Target, an ABM domain-containing protein from Micrococcales: MPQPDVTVVRVVPQPGRTEAVLAVMREVVPIIHEEDGNLLYTVNVEANGDIWFVEKWASREHADRHGRESSVIPILVERTTHLMQGPPEIHSLVPVPIGGAKGAL

Starting binder, a nanobody: QVQLQESGGGLVQAGGSLRLSCAASERTDNLLAMGWFRQAPGREREFLAQIIPKDGTKYYAESVKDRTTISRDNAKNTVYLEMNNLNADDTGIYFCAAIVFDPGSTYGYRYYWGQGTQVTVSS

Structure prediction before any mutation:
């Protein structure tokens, strides 16, 4: 059985541009939720305006396919990269569930 | 692997203009965007302008849009930034960036950066 993938992504918008990025994410995140193997895709805003995505995919292969094939990637490049200070910070993680449901994503 | 080289920086008088160029070492088939950023010492990297090669769409930072032009020469694989009416706040290192489709990447794209070119605006 393939292990689930947990991916955490941080993006750093240009000053004052966090809401503009969120507006794009409101359009694309529902599309991502329909992608094969997406189990979780959440959008979280830090007090300084940085945005954190916490994602869960059914396997690493599903997460890799998202990057390779998702229709949203060109949309994100065109509509958000001019709002950012640089590339996303991406961490691909293996979950280690501890203590039942409360220790699992 | 894309290598980017900026040129055209240097000392410029206030009220003057700059024209920067950025040449890629080779043509890349999966180019999604090219653009310009700048960074002054102790400040965050600031987006200036971006061009989407597929359809020529251009984006500009609001703070500079009235005096800035981005353009691209597909035959030379080169992007240009022109900025007029310079002032001291325009001093900094100017970076070219390319955003390339990368199917091996988790997020499907990768940034490549030039080494930067210094622009200094004097009175």
């Amino acid at each position: 059985m393939p292990q689930p993938d947990v991916t955490v992504v941080r993006v750093v918008p240009q000053p004052g541009r966090t809401e503009a990025v969120l507006a794009v994410m409101r359009e694309v995140v529902p599309i991502i939720h329909e992608e094969d193997g997406n189990l979780l895709y959440t959008v979280n805003v830090e007090a300084n305006g940085d945005i954190w995505f916490v994602e869960k995919w059914a396997s690493r292969e599903h997460a890799d396919r998202h990057g390779r094939e998702s229709s949203v990637i060109p949309i994100l490049v065109e509509r958000t990269t001019h709002l950012m200070q640089g590339p996303p910070e991406i961490h691909s993680l293996v979950p280690v569930p501890i203590g039942g449901a409360k220790g699992a994503l | 692997q894309v290598q980017l080289q900026e040129s055209g920086g240097g000392l410029v008088q206030a009220g003057g203009s700059l024209r920067l160029s950025c040449a890629a070492s080779e043509r890349t088939d999966n180019l999604l965007a090219m653009g310009w950023f700048r960074q002054a010492p102790g400040r965050e990297r600031e987006f200036l302008a971006q061009i989407i090669p597929k359809d020529g769409t251009k984006y500009y930072a609001e703070s500079v849009k009235d005096r800035t032009t981005i353009s691209r020469d597909n035959a030379k694989n080169t992007v240009y930034l022109e900025m007029n009416n310079l002032n001291a706040d325009d001093t900094g290192i100017y970076f070219c960036a390319a955003i390339v489709f990368d199917p091996g990447s988790t997020y499907g794209y990768r940034y490549y950066w030039g080494q930067g070119t210094q622009v200094t605006v004097s009175s």

The site included a helical face (Ile73, Val77, Glu78, Thr81, His82), a second helical stretch from Arg60 to Arg68, strand residues such as Thr7, Glu55 and Ile90, and loops carrying Gln14 and Gln85 to Pro88. Nanobody numbering is sequential along the chain. All structures and outcomes here were computed, and none was tested experimentally.

The first variant was Ala33Leu in CDR1, where alanine only grazed the target's Val77. The modelled interaction got much weaker. Leucine reached Val77 and Thr81, but the binder's Gln50 lost its hydrogen bond to Thr81, and its Phe47 lost a backbone hydrogen bond to target Gln14. In these surroundings, the extra bulk may have displaced neighbouring contacts.

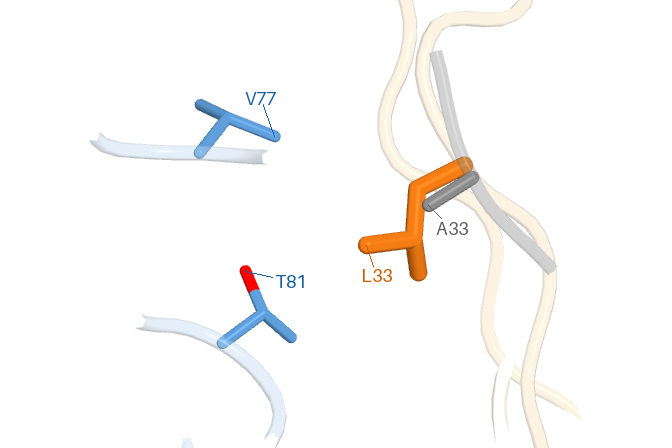
Ala33Leu beside Val77 and Thr81, with the old side chain gray, the new one orange and target residues blue. Throughout, dashed lines are the polar contacts of just the one model drawn; the text goes by what most predictions agree on, which may be fewer bonds.

Tyr109His changed a CDR3 residue that lay against the target's Val77, Thr81 and Pro88. The predicted effect was strongly negative. Histidine kept only Val77, and the backbone hydrogen bonds from binder Arg45 and Phe47 to Gln14 disappeared. A smaller, more polar ring probably suited this largely nonpolar patch poorly.

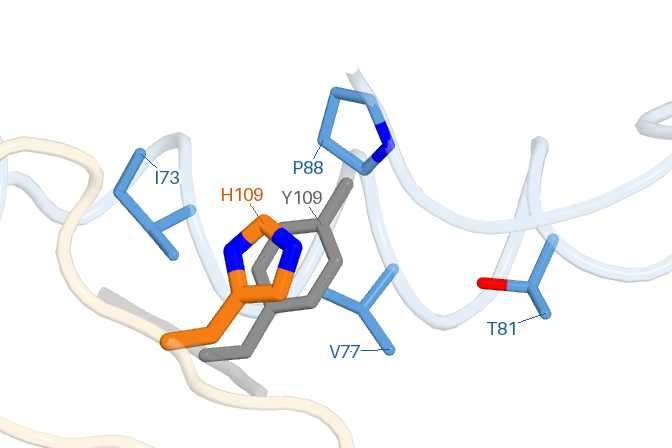
Tyr109His with target Ile73, Val77, Thr81 and Pro88.

Next, Tyr59His, Ile99Thr and Tyr109Phe came together. Tyr59 in CDR2 had hydrogen-bonded to target Glu78 and leaned on His82, while Ile99 and Tyr109 both covered Val77 and Thr81. The set was expected to hurt badly, and no reliable complex emerged. Lost hydrophobic surface was a plausible cause, but no single change could be blamed.

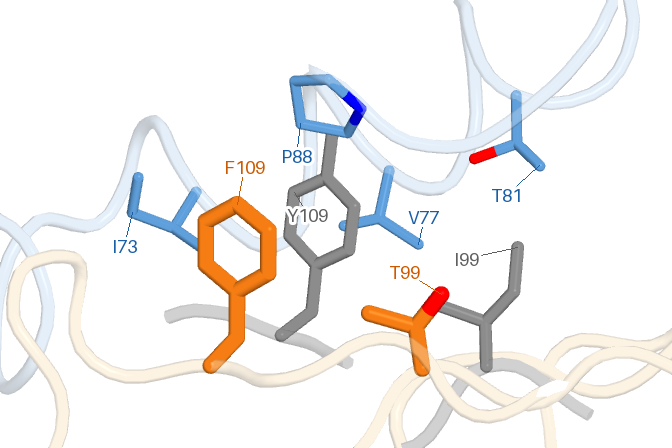
Tyr109Phe and Ile99Thr near target Ile73, Val77, Thr81 and Pro88.

Ile52Glu replaced a CDR2 side chain resting on the target's Glu78. It was expected to reduce affinity sharply. The new carboxylate sat close to that of Glu78, and both backbone hydrogen bonds to Gln14 were lost. Trading packing for charge repulsion was the likely problem.

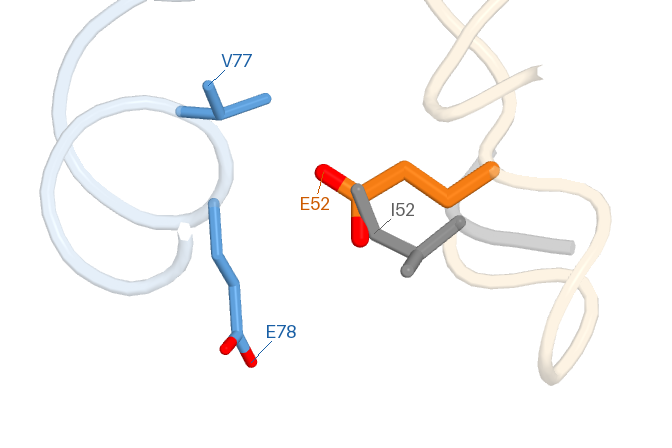
Ile52Glu beside target Val77 and Glu78.

Tyr59Arg, at the contact with target Glu78 and His82, was paired with Ser105Asp, where serine brushed Gly67. The modelled interaction became far weaker. Arg59 formed a salt bridge with Glu78, hydrogen-bonded to its backbone and still touched His82, while Asp105 just reached Ile90. Binder Phe47 lost its bond to Gln14. The salt bridge apparently could not offset the missing ring, the added aspartate, or both.

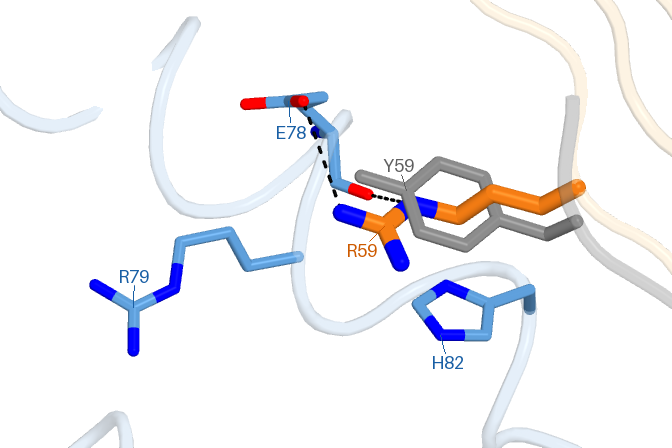
Tyr59Arg with target Glu78, Arg79 and His82.

Gly108Tyr and Tyr109Leu altered adjacent CDR3 positions. The glycine had lightly touched the target's Gly67 and Ile73, and the tyrosine had met Val77, Thr81 and Pro88. The predicted effect was severely negative, with the binder's placement left uncertain. A large ring may not have fitted at 108, or leucine may have been a poor substitute for the ring at 109.

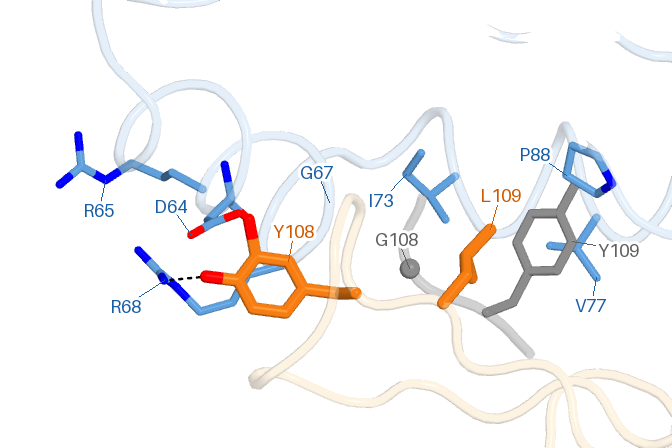
Tyr109Leu and Gly108Tyr among target residues including Gly67, Arg68, Ile73, Val77 and Pro88.

Tyr59Ser and Tyr111Lys followed, replacing the tyrosine on target Glu78 and His82 and the one on Gly86 and Pro87. Predicted affinity fell steeply, and the complex could not be modelled with confidence. Removing two aromatic surfaces probably cost too much packing, though their shares were unknown.

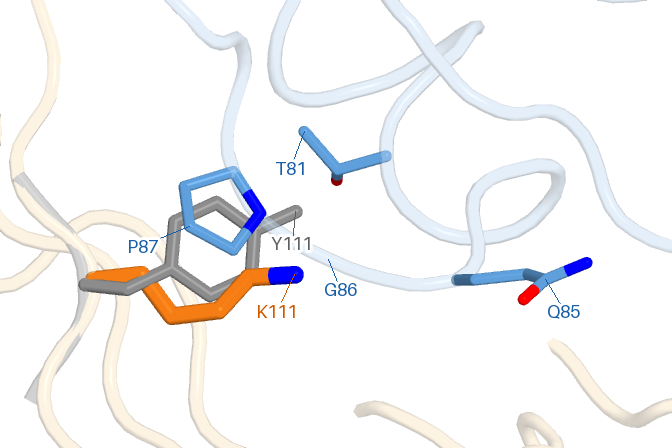
Tyr111Lys, laid onto the earlier design's pose, near target Thr81, Gln85, Gly86 and Pro87.

Tyr111Trp changed that same CDR3 contact with Gly86 and Pro87. The modelled interaction got stronger, and this variant became the baseline. Tryptophan kept both contacts and added Thr81, and the binder's Trp113 settled against Pro87, although Tyr109 let go of Thr81 and Pro88. The broader ring probably spanned the helix and loop better, since glycine and proline offer good surfaces for a flat aromatic group.

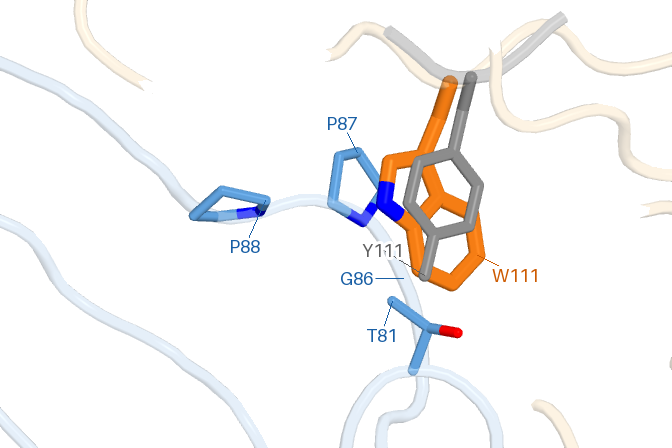
Tyr111Trp with target Thr81, Gly86, Pro87 and Pro88.

On this baseline, Tyr109Phe removed the hydroxyl from a ring now lying on the target's Ile73 and Val77. The predicted effect was neutral, and the baseline stayed. Phenylalanine held both contacts and added Pro88, suggesting that the hydroxyl was dispensable.

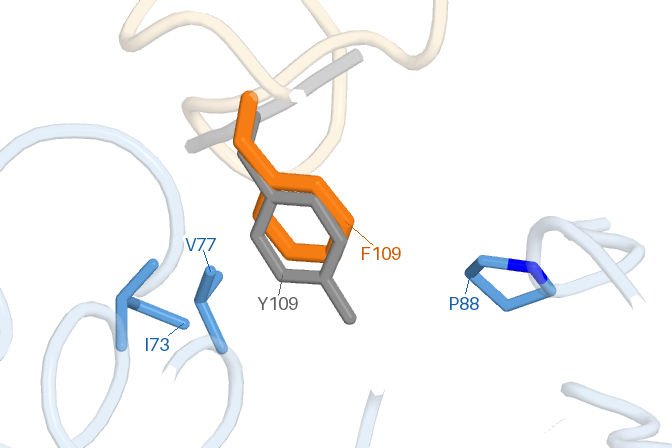
Tyr109Phe against target Ile73, Val77 and Pro88.

Another variant combined Leu32Phe, Gln50Asn and Thr57Lys. Leu32 had contacted target Val77, Gln50 had hydrogen-bonded to Thr81, and Thr57 had skimmed Glu78. Expected affinity hardly moved. Phe32 spread over Pro74, Val77 and Glu78, and Lys57 made a salt bridge with Glu78, but the shorter Asn50 lost the hydrogen bond. Gains and losses may have cancelled.

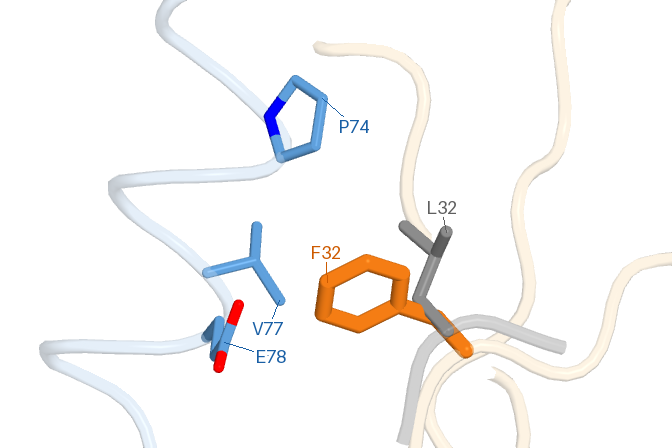
Leu32Phe with target Pro74, Val77 and Glu78.

Thr57Arg and Thr106Arg replaced one threonine at the edge of target Glu78 and another that, in this baseline, hydrogen-bonded to Arg60. The modelled interaction stayed about the same. Arg57 paired with Glu78, while Arg106 paired with Glu55, hydrogen-bonded to the Ala63 backbone and lay along Thr7 and Ile90. Binder Trp113 left Pro87. Exposed salt bridges often barely repay the cost of shedding water, which might explain the lack of gain.

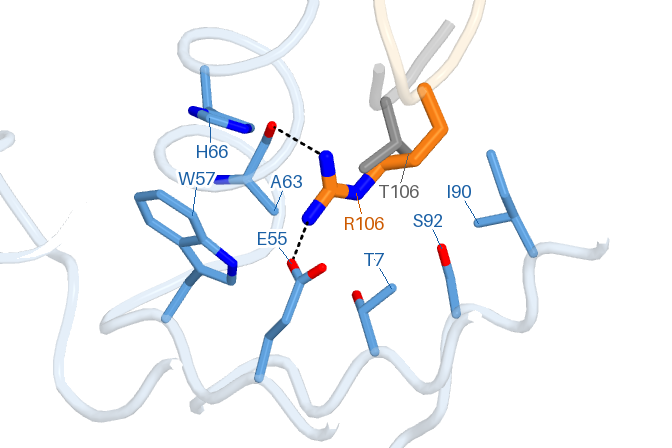
Thr106Arg among target residues including Thr7, Glu55, Ala63 and Ile90.

Tyr107Asp came with Trp111Arg. Tyr107 had covered the target's Val9 and Ile90 and hydrogen-bonded to Glu55, and Trp111 had spanned Thr81, Gly86 and Pro87. The pair was expected to hurt greatly, and it gave no dependable binding geometry. Both changes put charges on mostly nonpolar surfaces, and Asp107 might also have repelled Glu55.

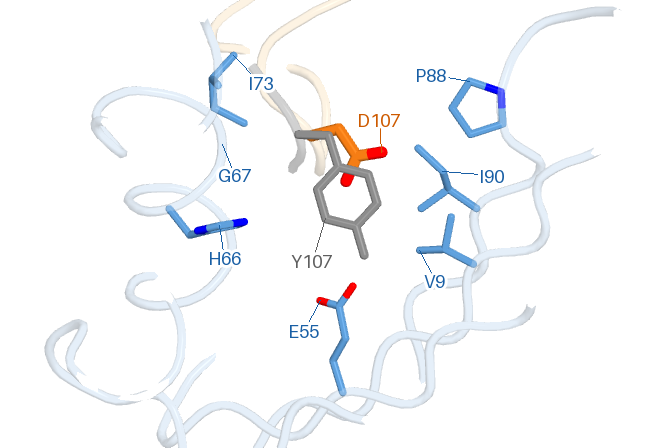
Tyr107Asp near target residues including Val9, Glu55, Pro88 and Ile90.

Pro103Ser, Tyr109Phe and Trp111Tyr were then tried together. The proline had rested on target Arg68, the tyrosine on Ile73 and Val77, and the tryptophan on Thr81, Gly86 and Pro87. The predicted effect was heavily negative. The contacts did not explain it, as all were retained and Phe109 added Pro88. Since Tyr109Phe alone had been neutral, suspicion fell on the smaller ring at 111 and a loop loosened by losing proline.

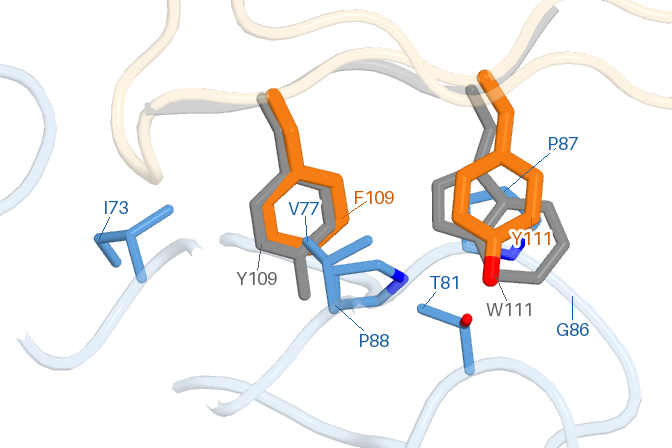
Trp111Tyr and Tyr109Phe with target Ile73, Val77, Thr81 and Gly86 to Pro88.

Tyr59Val, Phe101Leu and Tyr109Thr replaced rings that met the target's Glu78 and His82, Arg68, and Ile73 and Val77, respectively. The modelled interaction got weaker. Val59 kept only His82, Leu101 and Thr109 made glancing contacts, and binder Phe47 came away from Gln14. The smaller side chains probably left the interface underfilled.

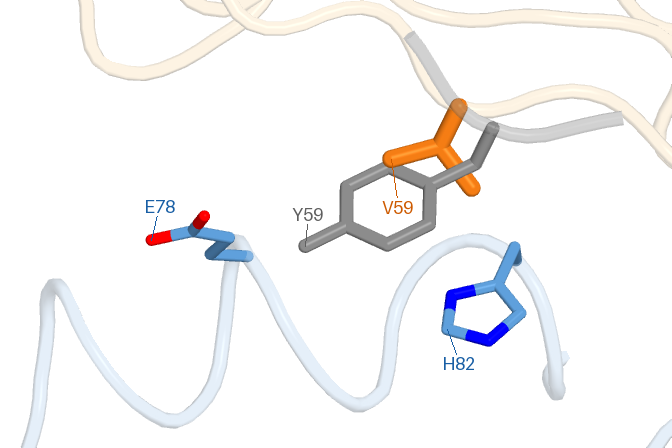
Tyr59Val beside target Glu78 and His82.

Ile99Val and Thr106Val changed the CDR3 residues that touched target Val77 and Thr81 and hydrogen-bonded to Arg60. Predicted affinity was essentially unchanged. Val99 kept only Val77, Val106 made no firm contact, and the binder's Gln50 gained a hydrogen bond to His82. The lost contacts were apparently minor, or were compensated.

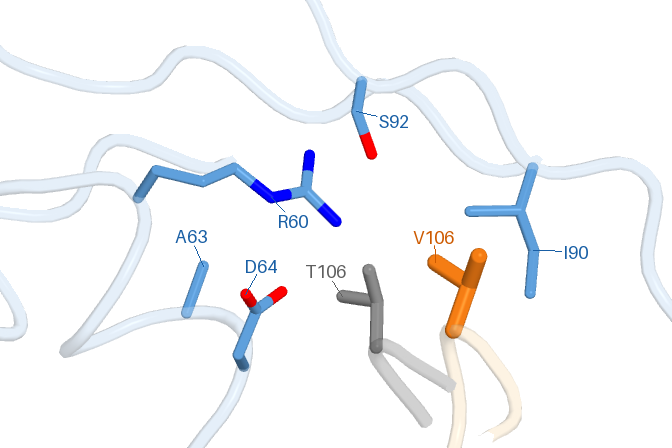
Thr106Val near target Arg60, Ala63, Asp64, Ile90 and Ser92.

Ile52Met, at the contact with target Glu78, was combined with Tyr109Phe, at Ile73 and Val77. The pair was expected to enhance affinity and became the new baseline. Met52 stayed on Glu78, Phe109 added Pro88, and binder Gln50 traded its Thr81 hydrogen bond for bonds to the backbones of Glu78 and His82. Because Tyr109Phe alone had been neutral on the same baseline, methionine was the likely source of the gain, at least alongside Phe109. Its flexible, uncharged chain may have let CDR2 settle better against the helix.

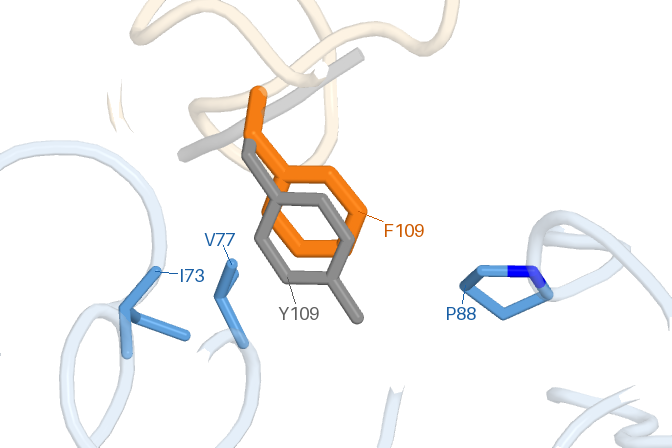
Tyr109Phe beside target Ile73, Val77 and Pro88.

Ala33Leu, Thr106Arg and Tyr107Leu were made on that design, where Ala33 grazed target Val77 and both CDR3 residues contacted Ile90. The predicted effect was positive, and all three were kept. Leu33 met Val77 and Thr81, and Leu107 covered Pro88 and Ile90. Arg106 formed salt bridges with Asp5 and Glu55 and hydrogen bonds to Thr7 and the Ala63 backbone, despite lying near the positive Arg60. The binder's Glu44 lost a hydrogen bond to Gln85, and its Phe101 left Arg68.

No one change could take the credit. Ala33Leu had been very unfavorable in the starting design, and Thr106Arg had been part of a neutral pair, so context seemed to matter. Perhaps Leu107 made room for the arginine, while the earlier changes accommodated Leu33.

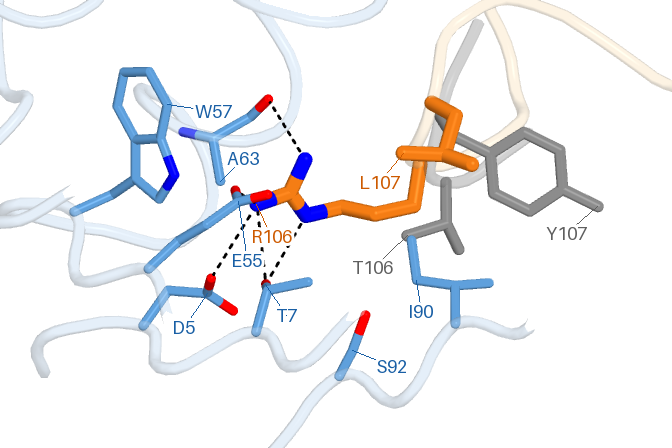
Thr106Arg and Tyr107Leu among target residues including Asp5, Thr7, Glu55, Ala63 and Ile90.

That variant was the best overall, with a confidently modelled interface and a predicted interaction far stronger than at the start. It carried Ala33Leu, Ile52Met, Thr106Arg, Tyr107Leu, Tyr109Phe and Tyr111Trp.

Final sequence: QVQLQESGGGLVQAGGSLRLSCAASERTDNLLLMGWFRQAPGREREFLAQIMPKDGTKYYAESVKDRTTISRDNAKNTVYLEMNNLNADDTGIYFCAAIVFDPGSRLGFRWYWGQGTQVTVSS

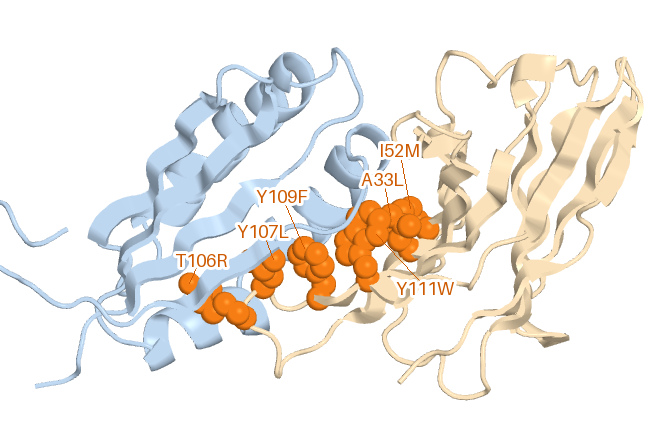
The final complex, with the target pale blue, the binder pale orange and the side chains that differ from the start as orange spheres.

For this target, the predictions favored hydrophobic coverage of Ile73, Val77, Thr81 and Gly86 to Pro88, supplied by tryptophan at binder position 111 and phenylalanine or tyrosine at 109, with aliphatic support at 99. Around target Glu78 and His82, they favored methionine at 52 and retaining Tyr59, since every variant lacking that tyrosine fared worse, though always with other changes present. Arg106 facing the acidic Asp5 and Glu55, Leu107 over Ile90, and Leu33 on the helix were favored as a set. The best design also kept the framework's backbone hydrogen bonds to target Gln14, which several weaker variants lost. The predictions argued against an acid at 52, histidine at 109, charges at 111 and stripping several aromatic residues at once, and variants that added a salt bridge to Glu78 showed no net benefit.